Mutations in a minibinder against a Microviridae nonstructural protein

The target is a nonstructural protein from an unclassified member of the Microviridae, or possibly one domain of it.

Target sequence: MKLSIFVVKDRATDVFGQPMFLVSSGQAVRSFTDEINRQAEDNQLYRHPDDFDLYELGEFENEEGSFTTFAPRLVTRGKDVSLTFIGKN

The binder is a helical protein of 93 residues.

Starting sequence: SKEQERILRRGEGINSTGREIVRLLREVIRALPGADVEGSKKIFAQLLDILQKTYKLLRAAPDKDVEAILRLLKLIRSLMEQAHAREKALEAQ

Folding the sequences together gives this model.
Amino acid sequence: MKLSIFVVKDRATDVFGQPMFLVSSGQAVRSFTDEINRQAEDNQLYRHPDDFDLYELGEFENEEGSFTTFAPRLVTRGKDVSLTFIGKN
Amino acid sequence: SKEQERILRRGEGINSTGREIVRLLREVIRALPGADVEGSKKIFAQLLDILQKTYKLLRAAPDKDVEAILRLLKLIRSLMEQAHAREKALEAQ
């Protein structure tokens, strides 16, 4: 079975977060979108959604124990799924 | 535009919620060019409501529809920016 590999990039620090192994991009998008919109003072994704983007990095095949990776592929921008962020020039 | 229409047609093909979202968006798209200051503010508020409906659709949708819904969200945000920009341009007159 292939699992897809997703990361959240912090554009302010240019650092990718911990990888997530999920069955589909739909699962990743919903999880990311929920966190972007979870109101909390300690939640940087909610407070600064324009700084965080969701990327796909590749796949993990669990029968062979192997990775296939590619250049990070943008899935969606944090600002594009935020309910409260109104972008400014 | 051709890209905008493609996004709307794919959105209305998702389900009844997608059709309603697209119907509301078409109303906003028609109204925005002629709006005065108060009309532009009202359109912005309508777009916020549509944005929330589209977010709820994203959470419930099967994986095959996620890309279409993300494109709807991007269009809604673009229209919100246009409504805000129009309001500010009219206030500067």

The site on the target includes a helix carrying Gly26, Val29, Arg30, Thr33 and Asp34, a strand with Val75 and Thr76, and a short helix from Lys79 to Val81 followed by a loop. The binder meets it mainly with helices 3 and 4. All structures and outcomes here are computed predictions, untested by experiment. Each variant is made from, and compared with, the best design so far, called the working design.

1. What does Val66→Ser do in binder helix 4? It is predicted to impair binding and is not kept. Val66 rests against target Gly26 and Val29, whereas the serine variant cannot be placed reliably on the target. This patch probably needs nonpolar cover that a small hydroxyl side chain cannot give.

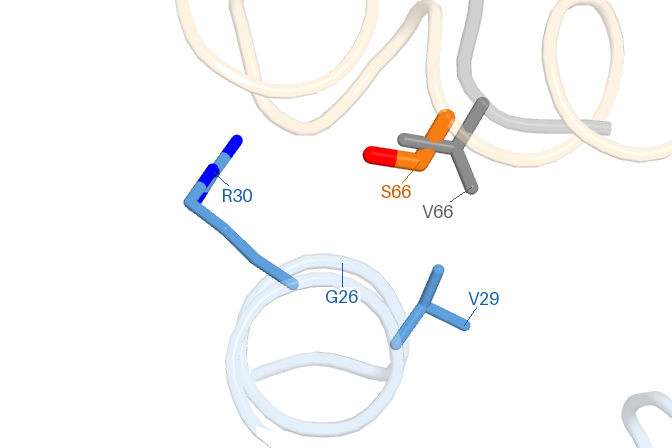
Val66→Ser near target Gly26, Val29 and Arg30, with the old side chain gray, the new one orange and target residues blue. Throughout, dashed lines are the polar contacts of just the one model drawn; some don't hold up in repeat predictions, and the text doesn't count them.

2. How does Asp63→Ala fare, earlier in the same helix? It is expected to hurt, so aspartate stays. Asp63 forms a hydrogen bond with target Ser24 and a salt bridge with target Arg30. Alanine's methyl group can make neither, which may explain why the modelled complex becomes uncertain.

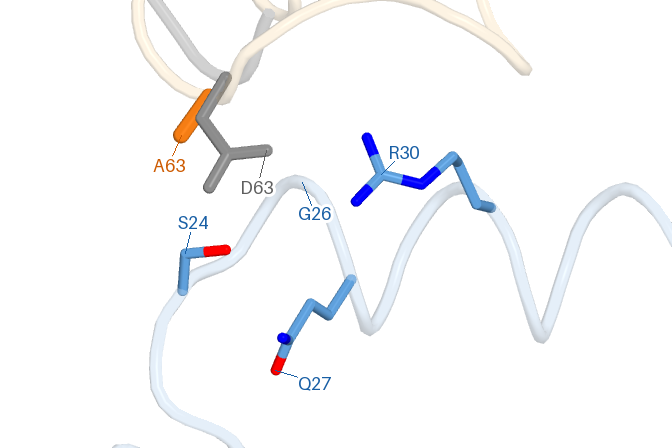
Asp63→Ala beside target Ser24, Gly26, Gln27 and Arg30.

3. What comes of pairing Gln46→Glu in helix 3 with Ala85→Lys in helix 4? Predicted binding is about the same, and neither is carried forward. Neither position makes lasting contact with the target before or after, so the new charges presumably have little to act on.

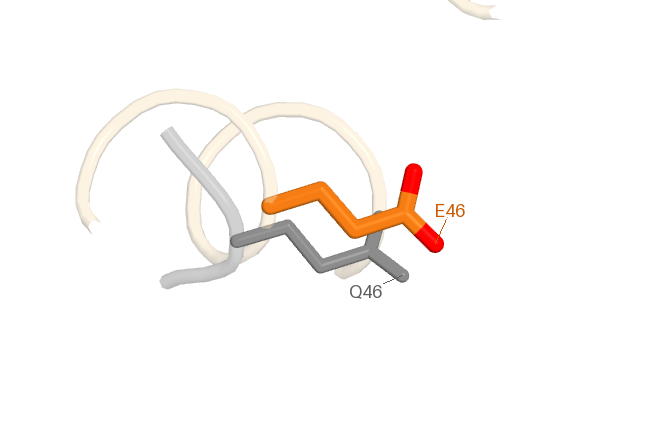
Gln46→Glu, with no target residue near enough to draw.

4. What about Arg59→Tyr in helix 3 with Lys74→Ala in helix 4? The pair is predicted to improve binding and enters the working design. Arg59 had a salt bridge with target Asp34. Tyrosine instead lies against target Arg30, Thr33 and Asp34, hydrogen bonding to Asp34 and to the backbone of Arg30 and Asp34. Position 74 only grazes target Asp80 either way. Elsewhere, the backbone of binder Leu58 gains a hydrogen bond to target Arg30, and binder Glu81 a salt bridge to target Lys79, while binder Tyr55 loses its bond to Asp34 and binder Arg77 its packing against Lys79. The ring's broader contact is a plausible cause, but the two mutations are not separated here.

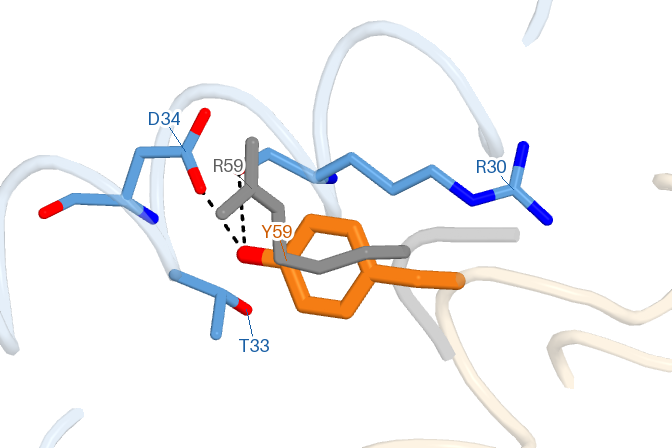
Arg59→Tyr with target Arg30, Thr33 and Asp34.

5. How does the calculation treat Arg77→Met in binder helix 4? It is strongly disfavored and is dropped. The arginine hydrogen bonds to the backbone of target Lys79, Ser82 and Phe85 and leans against Phe85. With methionine, no dependable arrangement emerges, probably because its side chain cannot donate hydrogen bonds to backbone carbonyls.

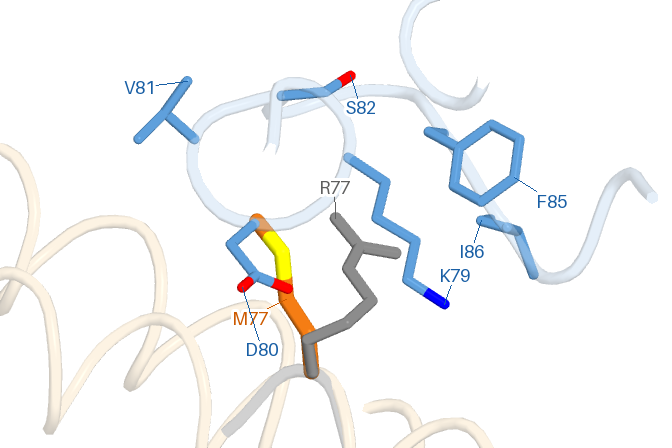
Arg77→Met, overlaid on the earlier design's pose, with target Lys79, Asp80, Ser82 and Phe85.

6. And Arg77→Lys? Predicted binding is essentially unchanged, and the working design retains arginine. Lysine still bonds to the backbone of target Lys79 and Ser82, reaches that of Thr84 instead of Phe85, and rests against Asp80. Binder Phe44 and Met80 now touch Phe85, and binder Tyr55 bonds to target Asn37, while Tyr59 loses its bond to the Arg30 backbone. Set beside methionine, this suggests that position 77 needs a long, positively charged hydrogen bond donor.

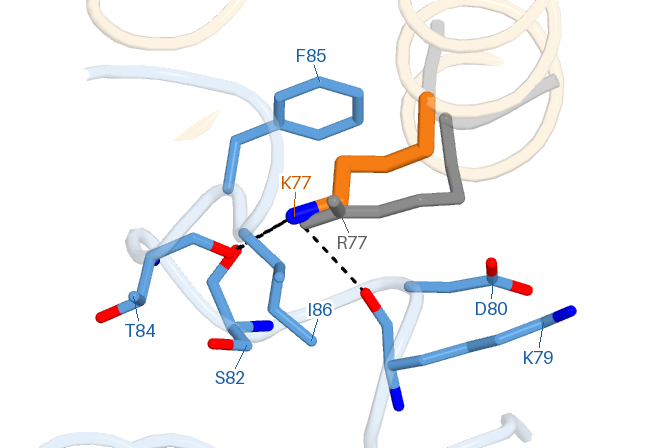
Arg77→Lys among target Lys79, Asp80, Ser82, Thr84 and Phe85.

7. What is the effect of Tyr55→Met in helix 3? It is predicted to boost binding greatly and joins the working design. Tyrosine touched target Thr33 and Leu83, and methionine keeps both while adding Val81. Binder Arg77 regains its packing against target Lys79, though Leu58 loses contact with target Thr33 and Tyr59 its bond to the Arg30 backbone. A flexible, nonpolar chain seems to fit this largely hydrophobic patch better than a rigid ring.

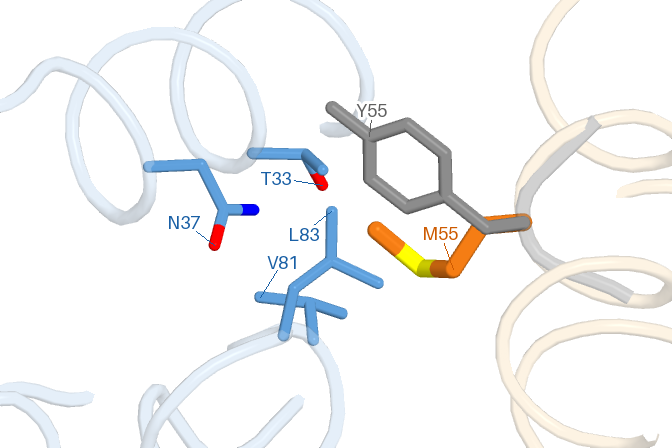
Tyr55→Met with target Thr33, Asn37, Val81 and Leu83.

8. What happens with Lys2→Asn, Arg23→Lys and Tyr59→Arg together? They are expected to make little difference and are not adopted. Positions 2 and 23, in helices 1 and 2, have no persistent target contact. Arg59 gives up the tyrosine's packing and its bonds to target Asp34, making only a hydrogen bond from its own backbone to target Arg30. Binder Leu58, Ala61 and Asp63 lose their polar links to Arg30. The contacts do not explain the even outcome, which cautions against crediting Tyr59 alone in variant 4.

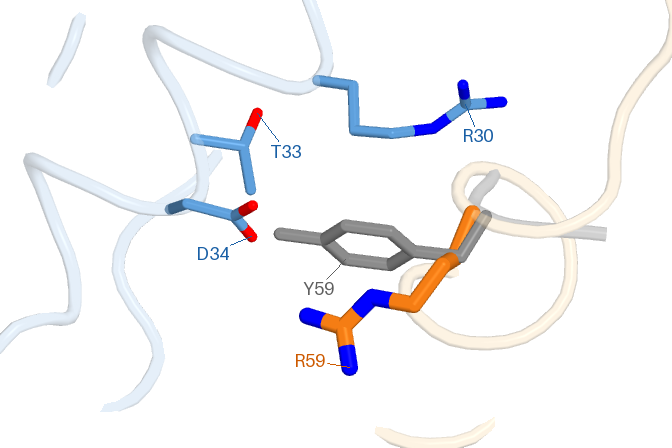
Tyr59→Arg beside target Arg30, Thr33 and Asp34.

9. Where does Arg71→Ile in helix 4 leave the design? Predicted binding stays about level, and the working design is unchanged. Neither side chain engages the target consistently, which probably explains why trading a charge for a hydrophobic group matters so little.

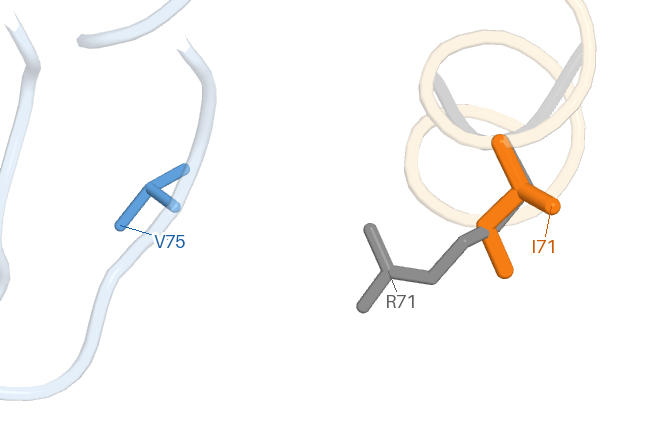
Arg71→Ile with target Val75.

10. How do Tyr59→Val, Asp63→Tyr and Arg77→Met fare in combination? They are expected to hurt badly and are discarded. The original side chains hydrogen bond to target Asp34, Ser24 and the backbone around Ser82, respectively, and Asp63 also pairs with target Arg30. Without them, the binder has no reliable placement. Arg77→Met was very damaging alone and could be enough, but each mutation's share is unknown.

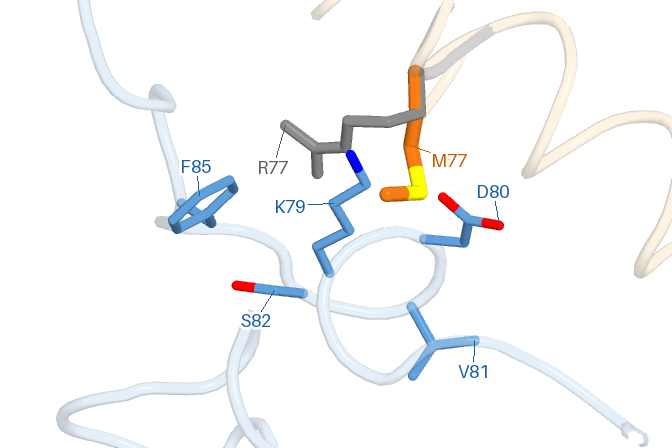
Arg77→Met, superimposed on the earlier design's pose, with target Lys79, Asp80, Val81, Ser82 and Phe85.

11. What follows from Ser40→Thr and Leu51→Gln in helix 3, plus Arg71→Glu in helix 4? The set is favored by the calculation, and all three pass into the working design. Leu51 touched target Leu83. Glutamine preserves that contact and adds a hydrogen bond to the backbone of target Ser82. Positions 40 and 71 make no stable contact before or after, so the new amide is the likeliest contributor, though it is not tested alone.

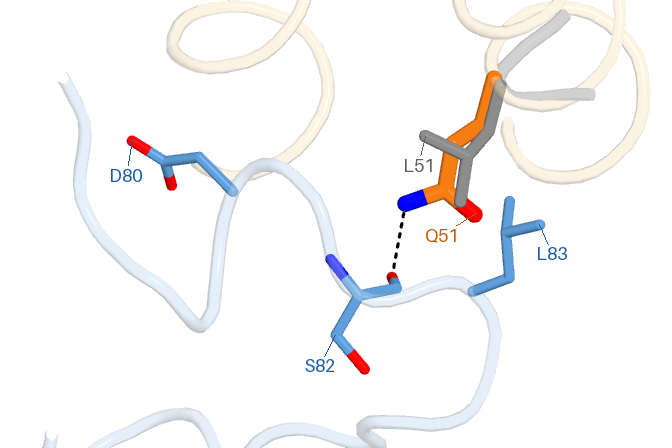
Leu51→Gln near target Asp80, Ser82 and Leu83.

12. What does Leu58→Gln do further along helix 3? It is predicted to diminish binding, so leucine stays. Leu58 sits against target Val29, its backbone bonded to target Arg30. Glutamine still touches Val29 but bonds to Thr33 instead. Binder Phe44, Met80 and Glu81 gain contact with target Phe85, yet Asp63 loses its salt bridge to Arg30 and binder Arg77 its bond to the Phe85 backbone. The gains apparently do not repay those losses and the cost of a polar group beside valine.

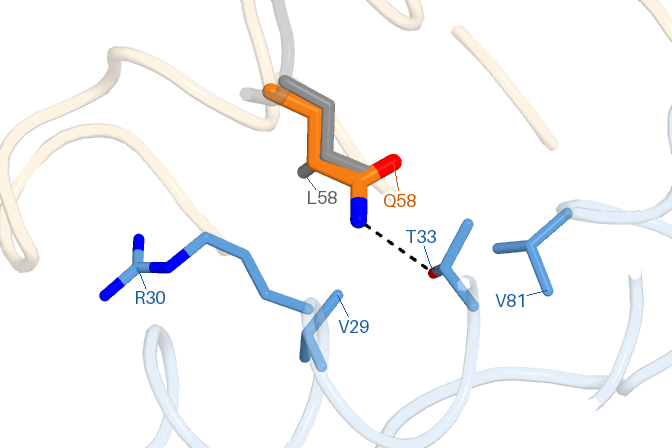
Leu58→Gln with target Val29, Arg30, Thr33 and Val81.

13. How does Gln51→Asn with Ala74→Arg compare? The pair is disfavored by the calculation and is set aside. Asparagine, one carbon shorter, only brushes target Ser82 and Leu83 and loses the hydrogen bond. Arg74 settles against target Asp80, which alanine hardly reached, while binder Met55 loses contact with target Thr33. Shorter reach at position 51 may be responsible, but the arginine could also contribute.

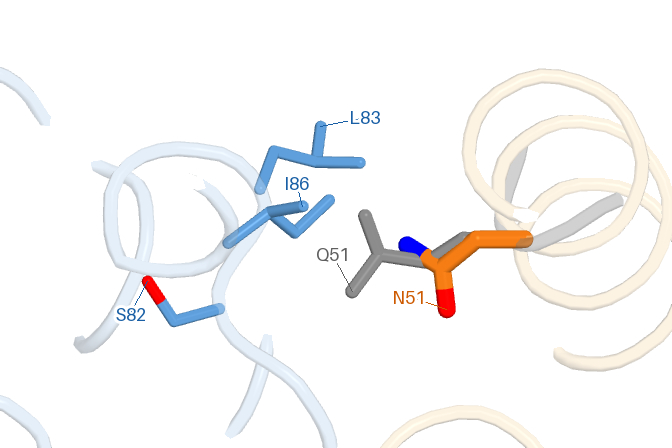
Gln51→Asn near target Ser82, Leu83 and Ile86.

14. What results from Gln51→Lys, Leu58→Glu and Glu81→Lys? They are predicted to impair binding severely and are not kept. The original residues meet target Ser82 and Leu83, Val29 and Arg30, and Lys79, respectively, while the variant yields no trustworthy complex. A charge beside nonpolar Val29 may be costly, as may a lysine facing Lys79 where a salt bridge stood, but the effects cannot be separated.

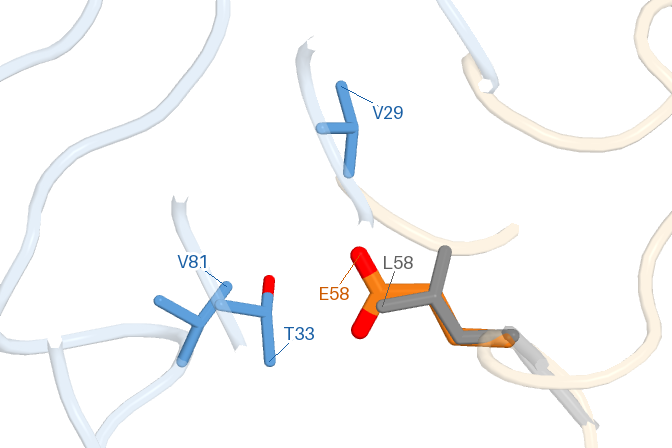
Leu58→Glu, overlaid on the earlier design's pose, with target Val29, Thr33 and Val81.

15. What about Leu58→Ser with Ala74→Met? This pair is expected to hurt greatly, and the working design stands. Leu58 covered target Val29, whereas Ala74 only skimmed target Arg77 and Asp80. The variant's position on the target is uncertain. Loss of nonpolar bulk at position 58 would fit the other substitutions there, although Met74 may share the blame.

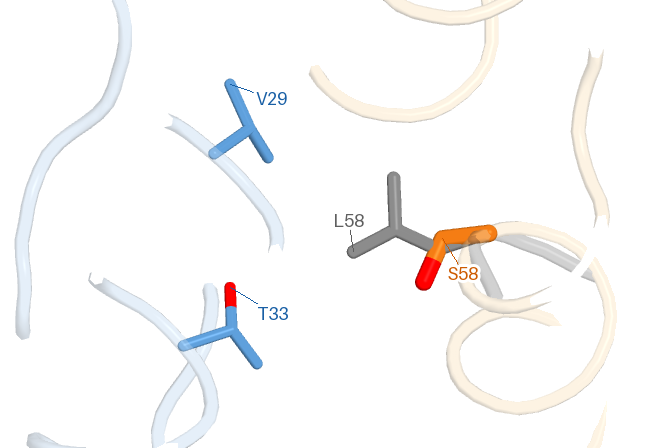
Leu58→Ser, placed on the earlier design's pose, with target Val29 and Thr33.

16. What do Leu70→Phe and Leu73→Lys do in helix 4? They are predicted to diminish binding sharply and are rejected. Leu70 nestles against target Val29, Val75 and Thr76, and Leu73 lightly touches target Asp80 and Val81. The variant cannot be positioned with confidence. The ring may crowd a snug site, or the lysine may bring charge into nonpolar surroundings.

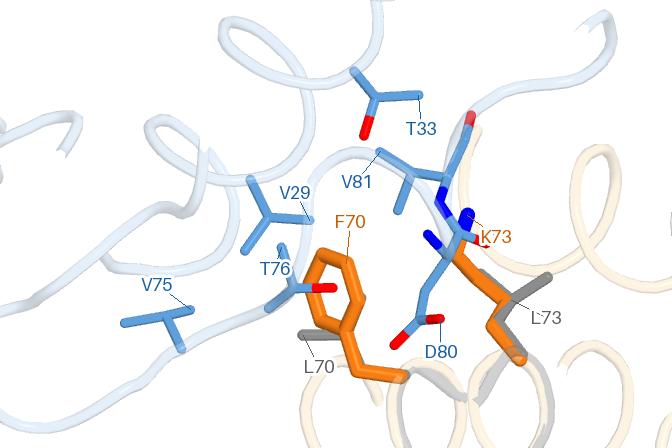
Leu70→Phe and Leu73→Lys, overlaid on the earlier design's pose, with target Val29, Val75, Thr76, Asp80 and Val81.

The best design overall is variant 11, which carries Ser40→Thr, Leu51→Gln, Tyr55→Met, Arg59→Tyr, Arg71→Glu and Lys74→Ala. It is predicted to bind far better than the start, and its interface is modelled with confidence.

Final sequence: SKEQERILRRGEGINSTGREIVRLLREVIRALPGADVEGTKKIFAQLLDIQQKTMKLLYAAPDKDVEAILELLALIRSLMEQAHAREKALEAQ

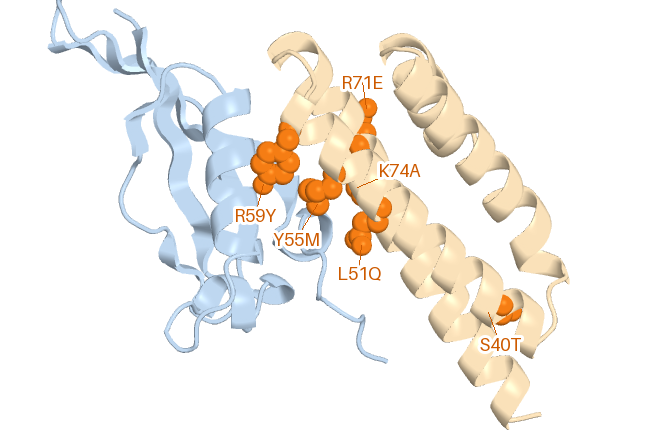
The final complex, with the target pale blue, the binder pale orange and side chains that differ from the start as orange spheres.

Against this target, the predictions favor a nonpolar center: flexible Met55 against target Thr33, Val81 and Leu83, with binder Leu58, Val66 and Leu70 gathered around target Val29. Around it they favor Asp63 to meet target Ser24 and Arg30, and arginine or lysine at binder position 77 to bond with the target backbone around Lys79 and Ser82. Binder Gln51 reaching target Ser82, Tyr59 against Asp34 and Glu81 paired with Lys79 also belong to the favored interface, though their individual worth is less certain.

The predictions argue against polar side chains at binder positions 58 and 66, alanine at 63 and methionine at 77, and they prefer methionine to tyrosine at 55. Phe70 with Lys73, and Asn51 with Arg74, are disfavored as pairs. Mutations confined to positions without lasting target contact make little predicted difference.